The starting design is a 92-residue minibinder modelled against a plasmid stabilization protein from Bacteroidota. Every structure and binding effect described here is a computed prediction, and none has been measured.

Target sequence: MKVIWSDFAIRMIKEIHFYHKEKVSIKIANKIKKDIFSTTKQLLKHPFSGSEEKALKKLNQNYRYLVKGNYKIIYKPVKEGLLITDVFDTRQNSDKINIQNRY

Starting binder sequence: MKYDFDSLPLSPLIRIAVNLAIEILKQPSGGFEANEKAIAEIEKLKSSMTDKQYSNARHILNRAWLLTDGDDLEGSAKNLYELAEIVAKTEQ

Folding the sequences together gives this model.
Amino acid sequence: MKVIWSDFAIRMIKEIHFYHKEKVSIKIANKIKKDIFSTTKQLLKHPFSGSEEKALKKLNQNYRYLVKGNYKIIYKPVKEGLLITDVFDTRQNSDKINIQNRY
Amino acid sequence: MKYDFDSLPLSPLIRIAVNLAIEILKQPSGGFEANEKAIAEIEKLKSSMTDKQYSNARHILNRAWLLTDGDDLEGSAKNLYELAEIVAKTEQ
């Protein structure tokens, strides 16, 4: 079982990190990055512990999510393991979820 | 570092990306500025890369920054080594 990060999800974390570095501090930005990354490592033990992502149900690819603080981490099962497809702020509209790099 | 990156069968341009990634891991402050600098270096080399080489180089650097953990350098190095092994195989 592997946790795999899409390039898009990594860009989203970089954007989140940059925002908090500029608005708060590098220390807070680094903690947010570490927390998001660490939360996804729990999927190695409990791959289905996330909740069903109903907004993406029509795509029929078993999208699920985890929440850490204000951030929602979208993932789905793939041949190689679990693919993290997006990370975004839960205070924003869910129609901004991107389905990038399906494999 | 414990992992032997030099033994991996990497093309020269990808080896540049791996060496930049190793420098990111060594940064005590989370490596953001080192990562931005590394990406700029790869952009200078983009015209010398195939699309696949460029994609692999960016893939390595993006993950090096994600994997950086100031409290666990050896764990971060392990993850980077495994990523570089995968890239080496996909270049074959």
């Amino acid at each position: 079982m592997k946790v795999i990060w899409s390039d898009f999800a990594i860009r989203m974390i970089k954007e989140i990190h940059f925002y908090h570095k500029e608005k708060v501090s590098i220390k807070i930005a680094n903690k947010i990055k570490k927390d998001i990354f660490s939360t996804t490592k729990q999927l190695l033990k409990h791959p289905f512990s996330g909740s069903e992502e109903k907004a993406l149900k029509k795509l029929n690819q078993n999208y699920r999510y985890l929440v850490k603080g204000n951030y929602k981490i979208i993932y789905k099962p793939v041949k190689e393991g679990l693919l993290i497809t997006d990370v975004f702020d839960t205070r924003q509209n869910s129609d901004k979820i991107n389905i990038q790099n399906r494999y | 570092m414990k992992y032997d990156f030099d033994s991996l069968p990497l093309s020269p341009l990808i080896r540049i990306a791996v060496n930049l990634a190793i420098e990111i891991l060594k940064q005590p402050s989370g490596g953001f500025e080192a990562n931005e600098k590394a990406i700029a270096e790869i952009e200078k080399l983009k015209s010398s890369m195939t699309d696949k080489q460029y994609s692999n180089a960016r893939h390595i650097l993006n993950r090096a920054w994600l994997l950086t953990d100031g409290d666990d350098l050896e764990g971060s190095a392990k993850n980077l080594y495994e990523l570089a092994e995968i890239v080496a195989k996909t270049e074959q």

Binder helix 3 lies across the target, with N62 against target I10, W65 among target I13, K14, H17 and K33, L66 against target W5, I10 and F37, and L67 also on F37. From helix 2, binder F32 meets target H17 and K21, while binder N35 joins N62 in hydrogen bonding to target K14. In the loops, binder S29 makes a backbone hydrogen bond to target N30, and binder D69 and D71 form salt bridges with target K34.

All mutations are in the binder. Each variant is built on and compared with the current lead, the best design up to that point.

## Variant 1

What does L67→P, in helix 3, do to the starting design?

Result: The modelled interaction gets much weaker. Leucine rests against target F37, whereas the proline variant cannot be placed on the target with confidence. Proline lacks the backbone hydrogen that a helix uses for bonding, so it may distort this segment as well as remove a nonpolar contact.

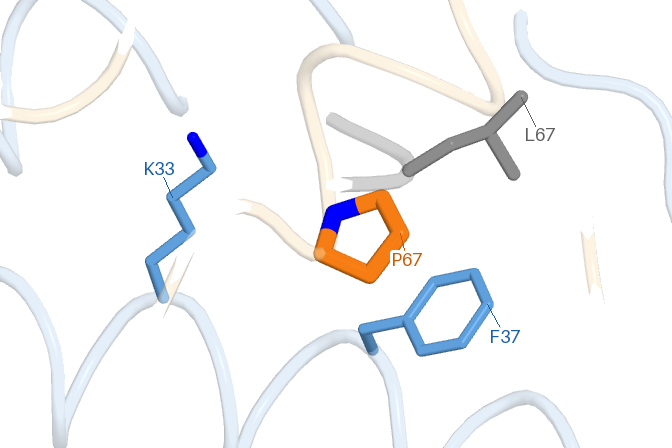
L67→P is shown with the old side chain in gray, the new one in orange, and target K33 and F37 in blue. These views use one predicted model apiece and draw its polar contacts as dashes; the text counts only contacts that most of the models share.

## Variant 2

How does the design fare with S29→D in a loop and T90→E in helix 4?

Result: It ranks higher and becomes the current lead. T90 has no stable partner, but E90 forms a salt bridge with target K2. D29 gives up the backbone hydrogen bond to target N30 and only grazes I26, while binder H59 comes to rest on target I4. The new charge pair is a plausible cause, though neither mutation is tested alone.

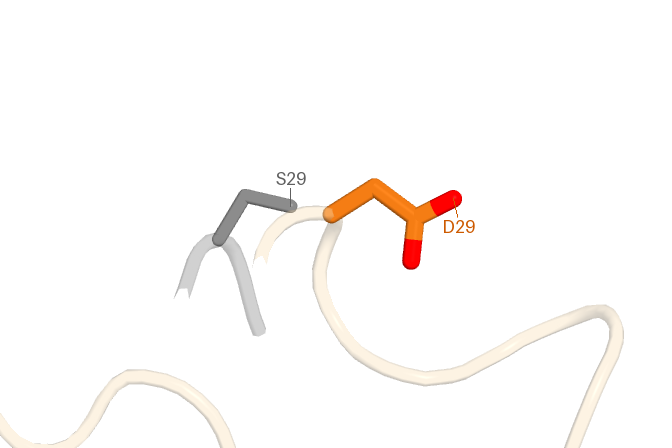
S29→D is shown, with no target residue near enough to draw.

## Variant 3

What is the effect of E36→Q in helix 2?

Result: The predicted effect is negative, so E36 stays. Glutamate forms a salt bridge with target K14, and glutamine makes no lasting contact. Since the side chains are similar in size, the charge is probably what matters.

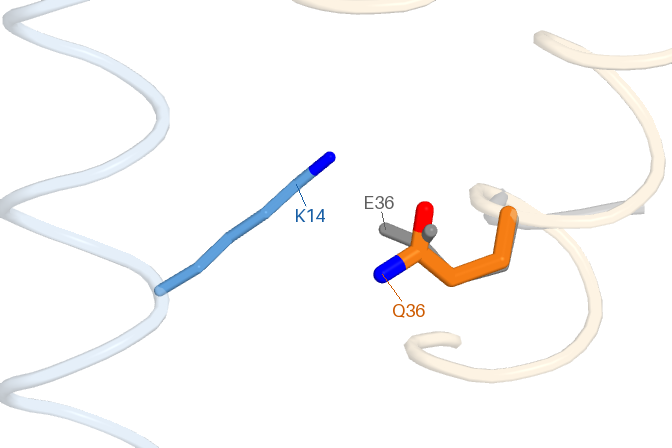
E36→Q appears beside target K14.

## Variant 4

Where does N56→R, in helix 3, rank against the current lead?

Result: It ranks lower and is dropped. Asparagine brushes target K2, while arginine finds no steady partner. The binder shifts, losing the salt bridge from E36 to target K14 and the contact of H59 with target I4, although N62 regains a hydrogen bond to K14. A positive charge near target K2 may be unfavorable.

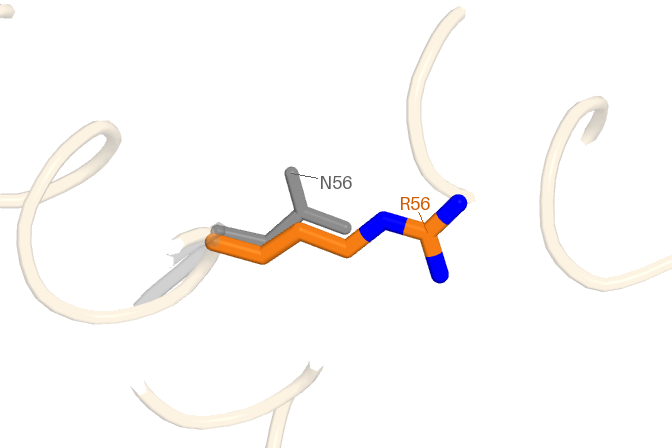
N56→R is shown with the old binder overlaid on the new pose and no target residue within drawing range.

## Variant 5

What follows from R58→N, also in helix 3?

Result: The modelled interaction gets weaker, and R58 is kept. Arginine pairs with target D7, a salt bridge that the short, neutral asparagine cannot make. Binder E36, H59 and L66 also lose their respective contacts with target K14, I4 and I10. Binder F32 gains packing against target H17 and K21, and N62 bonds to target K14, but these apparently do not compensate.

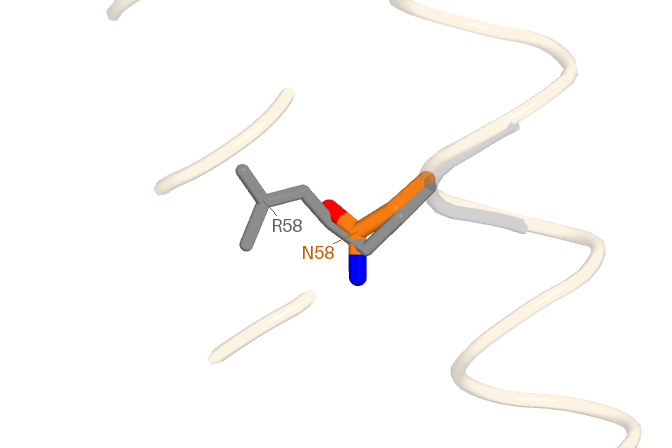
R58→N is shown with the old binder superimposed on the new pose and no target residue close enough to include.

## Variant 6

How do R58→F in helix 3 and D71→E in the following loop act together?

Result: The variant ranks far lower, and neither mutation is kept. The salt bridges from R58 to target D7 and from D71 to target K34 disappear, and neither replacement holds a contact. Binder H59 and L66 also leave target I4 and I10. Glutamate preserves the charge at 71, so reach may matter there, but the cost cannot be divided between the mutations.

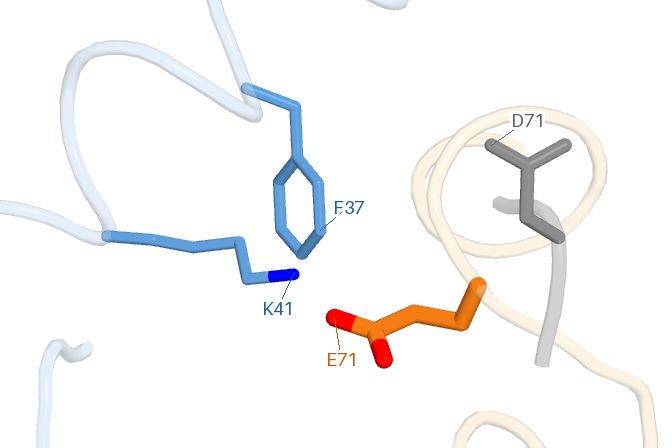
D71→E is shown with target F37 and K41, the old binder overlaid on the new pose.

## Variant 7

What happens with H59→Q in helix 3 and T68→S just beyond that helix?

Result: The predicted effect is positive, and both mutations enter the current lead. Q59 keeps histidine's contact with target I4 and adds a hydrogen bond to the backbone of target W5, a suitable job for an amide beside a strand. S68 retains the backbone hydrogen bond to target K33 and adds a side-chain bond to it. Binder N56 also bonds to target K2. Either mutation, or both, could account for the gain.

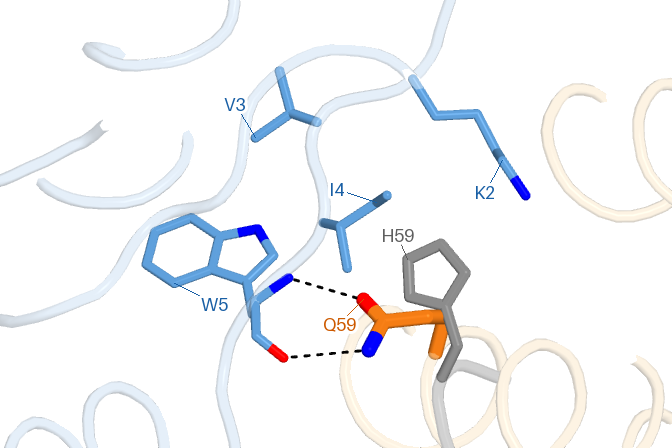
H59→Q is shown alongside target K2, V3, I4 and W5.

## Variant 8

How does the same helix 3 position respond to Q59→V?

Result: The design ranks lower, so Q59 remains. Valine only skims target I4, and its side chain cannot hydrogen bond to the W5 backbone. Binder R63 gains a bond to the backbone of target V3, but binder N56 and N79 lose touch with target K2 and F37. Glutamine's length and polar tip both seem useful here.

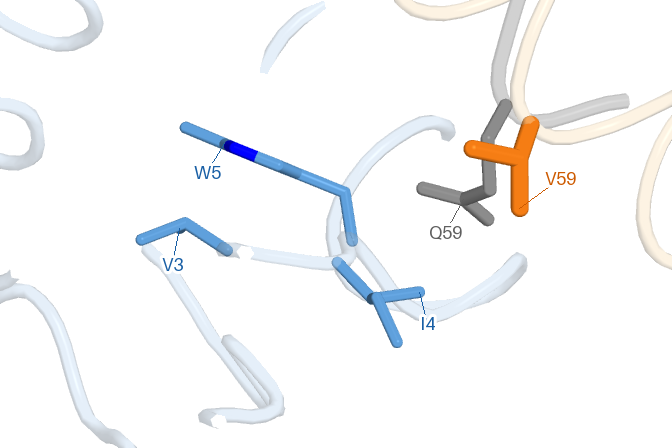
Q59→V appears with target V3, I4 and W5.

## Variant 9

What does I86→W do in helix 4?

Result: It weakens the modelled interaction and is set aside. Both side chains lie against target K2, but with tryptophan, binder N56 and E90 lose their bonds to that lysine, and binder N79 leaves target F37. The bulky ring may crowd its neighbors out of position.

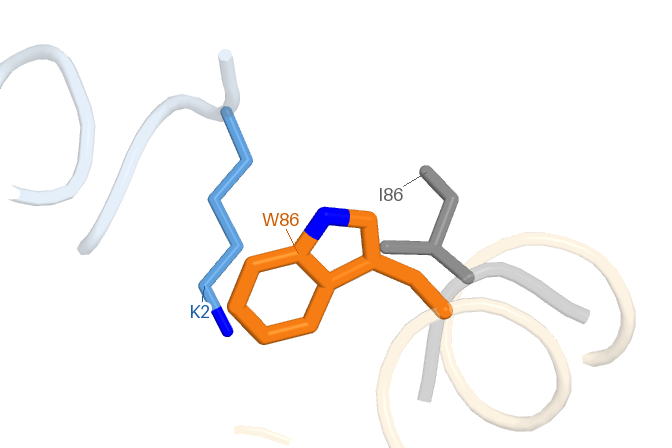
I86→W is shown next to target K2.

## Variant 10

What is the effect of N62→F, in helix 3?

Result: The modelled interaction gets stronger, making this the current lead. Asparagine contacts target I10, whereas phenylalanine spans W5, I10 and I13. An aromatic ring probably covers this nonpolar patch better than a small amide does. The gain comes even though binder N35 loses its hydrogen bond to target K14, and binder L66 no longer meets target I10 and I13.

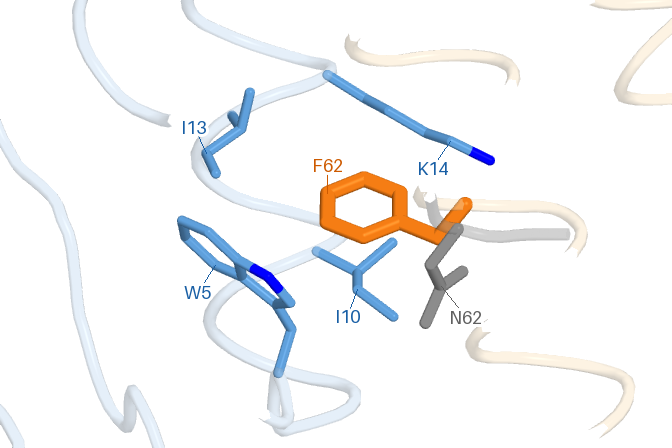
N62→F is shown among target W5, I10, I13 and K14.

## Variant 11

How does Q59→I in helix 3 compare with the current lead?

Result: Its predicted effect is negative, and it is not carried forward. Isoleucine keeps neither the packing against target I4 nor the bond to the W5 backbone, although binder D71 picks up a salt bridge with target K34. As with valine, a branched nonpolar side chain seems a poor substitute for the amide.

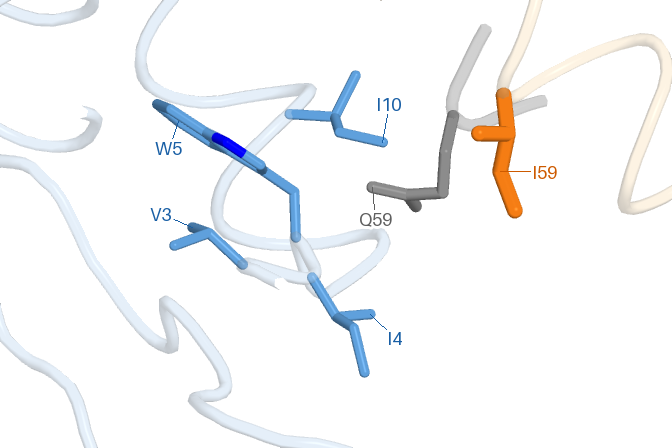
Q59→I appears with target V3, I4, W5 and I10.

## Variant 12

What comes of combining F62→L and L67→F in helix 3?

Result: The pair ranks lower, leaving the current lead unchanged. L62 touches target D7, I10 and K14 but misses W5 and I13, while F67 meets target F37 just as leucine does. The binder shifts, so that Q59 leaves target I4 and W5, and R63 leaves target F37. Binder D29 instead engages target N30, and F32 reaches target H17 and K21. Poorer coverage of the nonpolar patch may contribute, but neither mutation is isolated.

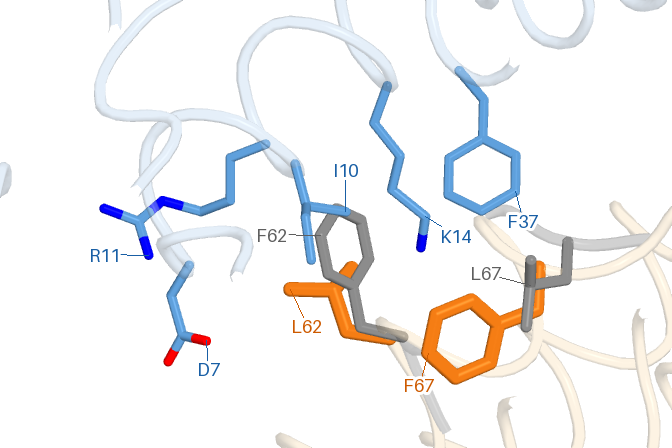
F62→L and L67→F are shown with target D7, I10, R11, K14 and F37, the old binder overlaid on the new pose.

## Variant 13

How does the interface respond to L66→W in helix 3?

Result: The predicted effect is strongly negative, so L66 stays. Leucine sits against target W5 and F37. Tryptophan keeps F37 but trades W5 for packing and a backbone hydrogen bond with target K33, and binder L67 loses its own contact with F37. The ring is probably too large for the space that leucine fills.

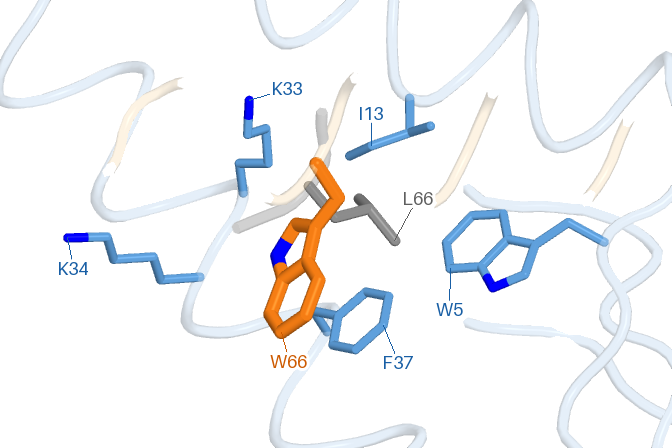
L66→W is shown amid target W5, I13, K33, K34 and F37.

## Variant 14

Where does a variant with Q59→F and F62→L, both in helix 3, rank?

Result: It ranks far lower and is discarded. F59 loses glutamine's hold on target I4 and W5, and L62 contacts target D7 and I10 in place of the wider nonpolar patch. As the binder moves, E90 loses its salt bridge to target K2, and R63 and D69 part from target F37 and N30. New contacts form with target F18, K14 and the W5 backbone, evidently without making up the loss. The share due to each mutation is unknown.

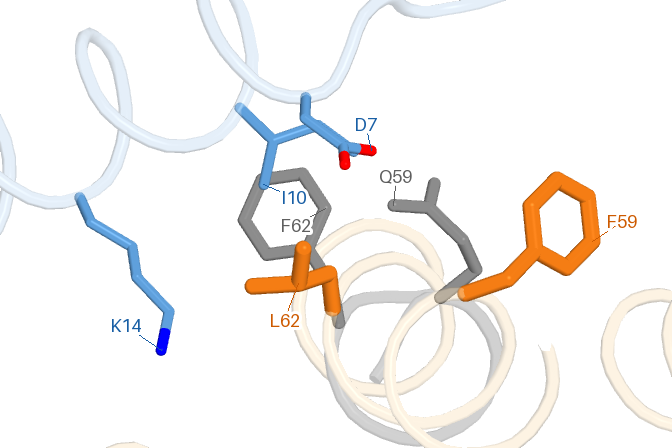
F62→L and Q59→F appear with target D7, I10 and K14, the old binder superimposed on the new pose.

## Variant 15

What does R63→V do in helix 3?

Result: The modelled interaction strengthens, and V63 joins the current lead. Both residues lie against target F37, so the local contact does not explain the gain. The additions are in helix 4, where S76 hydrogen bonds to target K34, N79 hydrogen bonds to target K41, and E82 forms a salt bridge with K41. Removing a long, positive side chain may let that helix settle against these lysines.

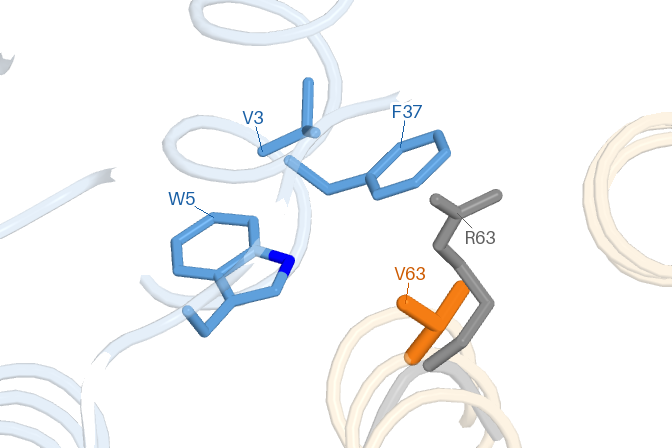
R63→V is shown with target V3, W5 and F37.

## Variant 16

What is the effect of the loop mutation G30→E?

Result: The ranking is about the same, and G30 is retained. Glycine makes a backbone hydrogen bond to target K33. Glutamate instead lies against target H17, K21 and I26 and forms a salt bridge with K21, while binder S76 loses its bond to target K34. The gains and losses appear to cancel.

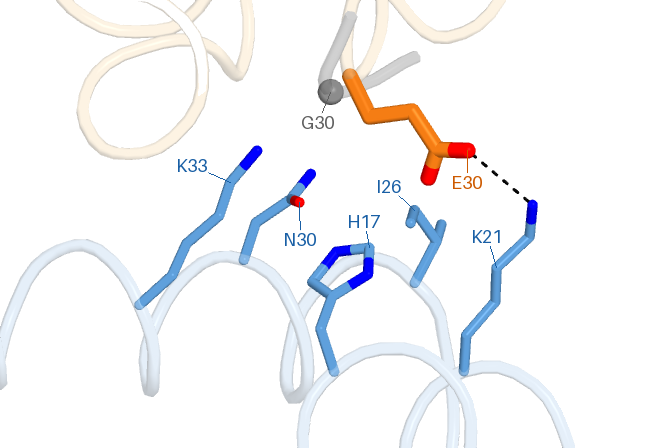
G30→E appears with target H17, K21, I26, N30 and K33.

## Variant 17

How does the design fare with N35→F in helix 2 and S68→A in the loop after helix 3?

Result: The predicted effect is roughly neutral, and neither mutation is adopted. F35 rests against target K14, which asparagine only grazes. A68 keeps the backbone bond to target K33 but lacks serine's hydroxyl bond. Binder D29 and R58 gain bonds to target N30 and D7, while binder F62 and D69 lose packing against target K14 and N30. Opposing effects may be hidden within the pair.

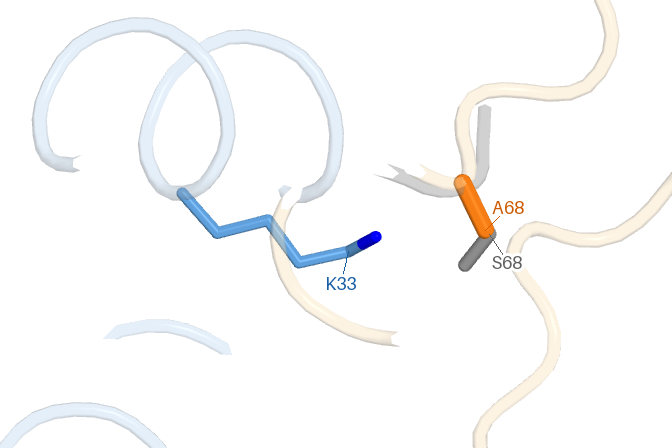
S68→A is shown beside target K33.

## The overall best design

Variant 15 is the best design, ranking far higher than the start, with a confidently predicted interface. It carries S29→D, H59→Q, N62→F, R63→V, T68→S and T90→E.

Final binder sequence: MKYDFDSLPLSPLIRIAVNLAIEILKQPDGGFEANEKAIAEIEKLKSSMTDKQYSNARQILFVAWLLSDGDDLEGSAKNLYELAEIVAKEEQ

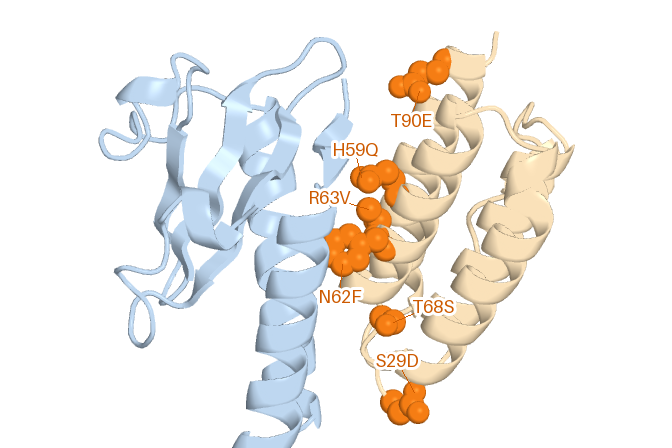
The whole final complex is shown with the target in pale blue, the binder in pale orange, and side chains that differ from the start as orange spheres.

## What this target wants from a binder

The predictions favor a nonpolar face on binder helix 3, with an aromatic ring at 62 over target W5, I10 and I13, and with V63, L66 and L67 around target F37. Binder W65 lies alongside, though it is never varied. Position 59 does best with glutamine, whose amide reaches the backbone of target W5.

Around this core, the favored designs complement the target's charges. Acidic binder residues at 36, 69, 71, 82 and 90 can pair with target K14, K34, K41 and K2, binder R58 can pair with target D7, and binder S68 bonds to target K33.

The predictions argue against proline at 67, tryptophan at 66 or 86, nonpolar residues at 59, arginine at 56 or 63, and removing the charge at 36 or 58. Extra contacts at 30 and 35 bring no clear predicted benefit in the variants tried, so a new contact is best weighed against what changes elsewhere in the interface.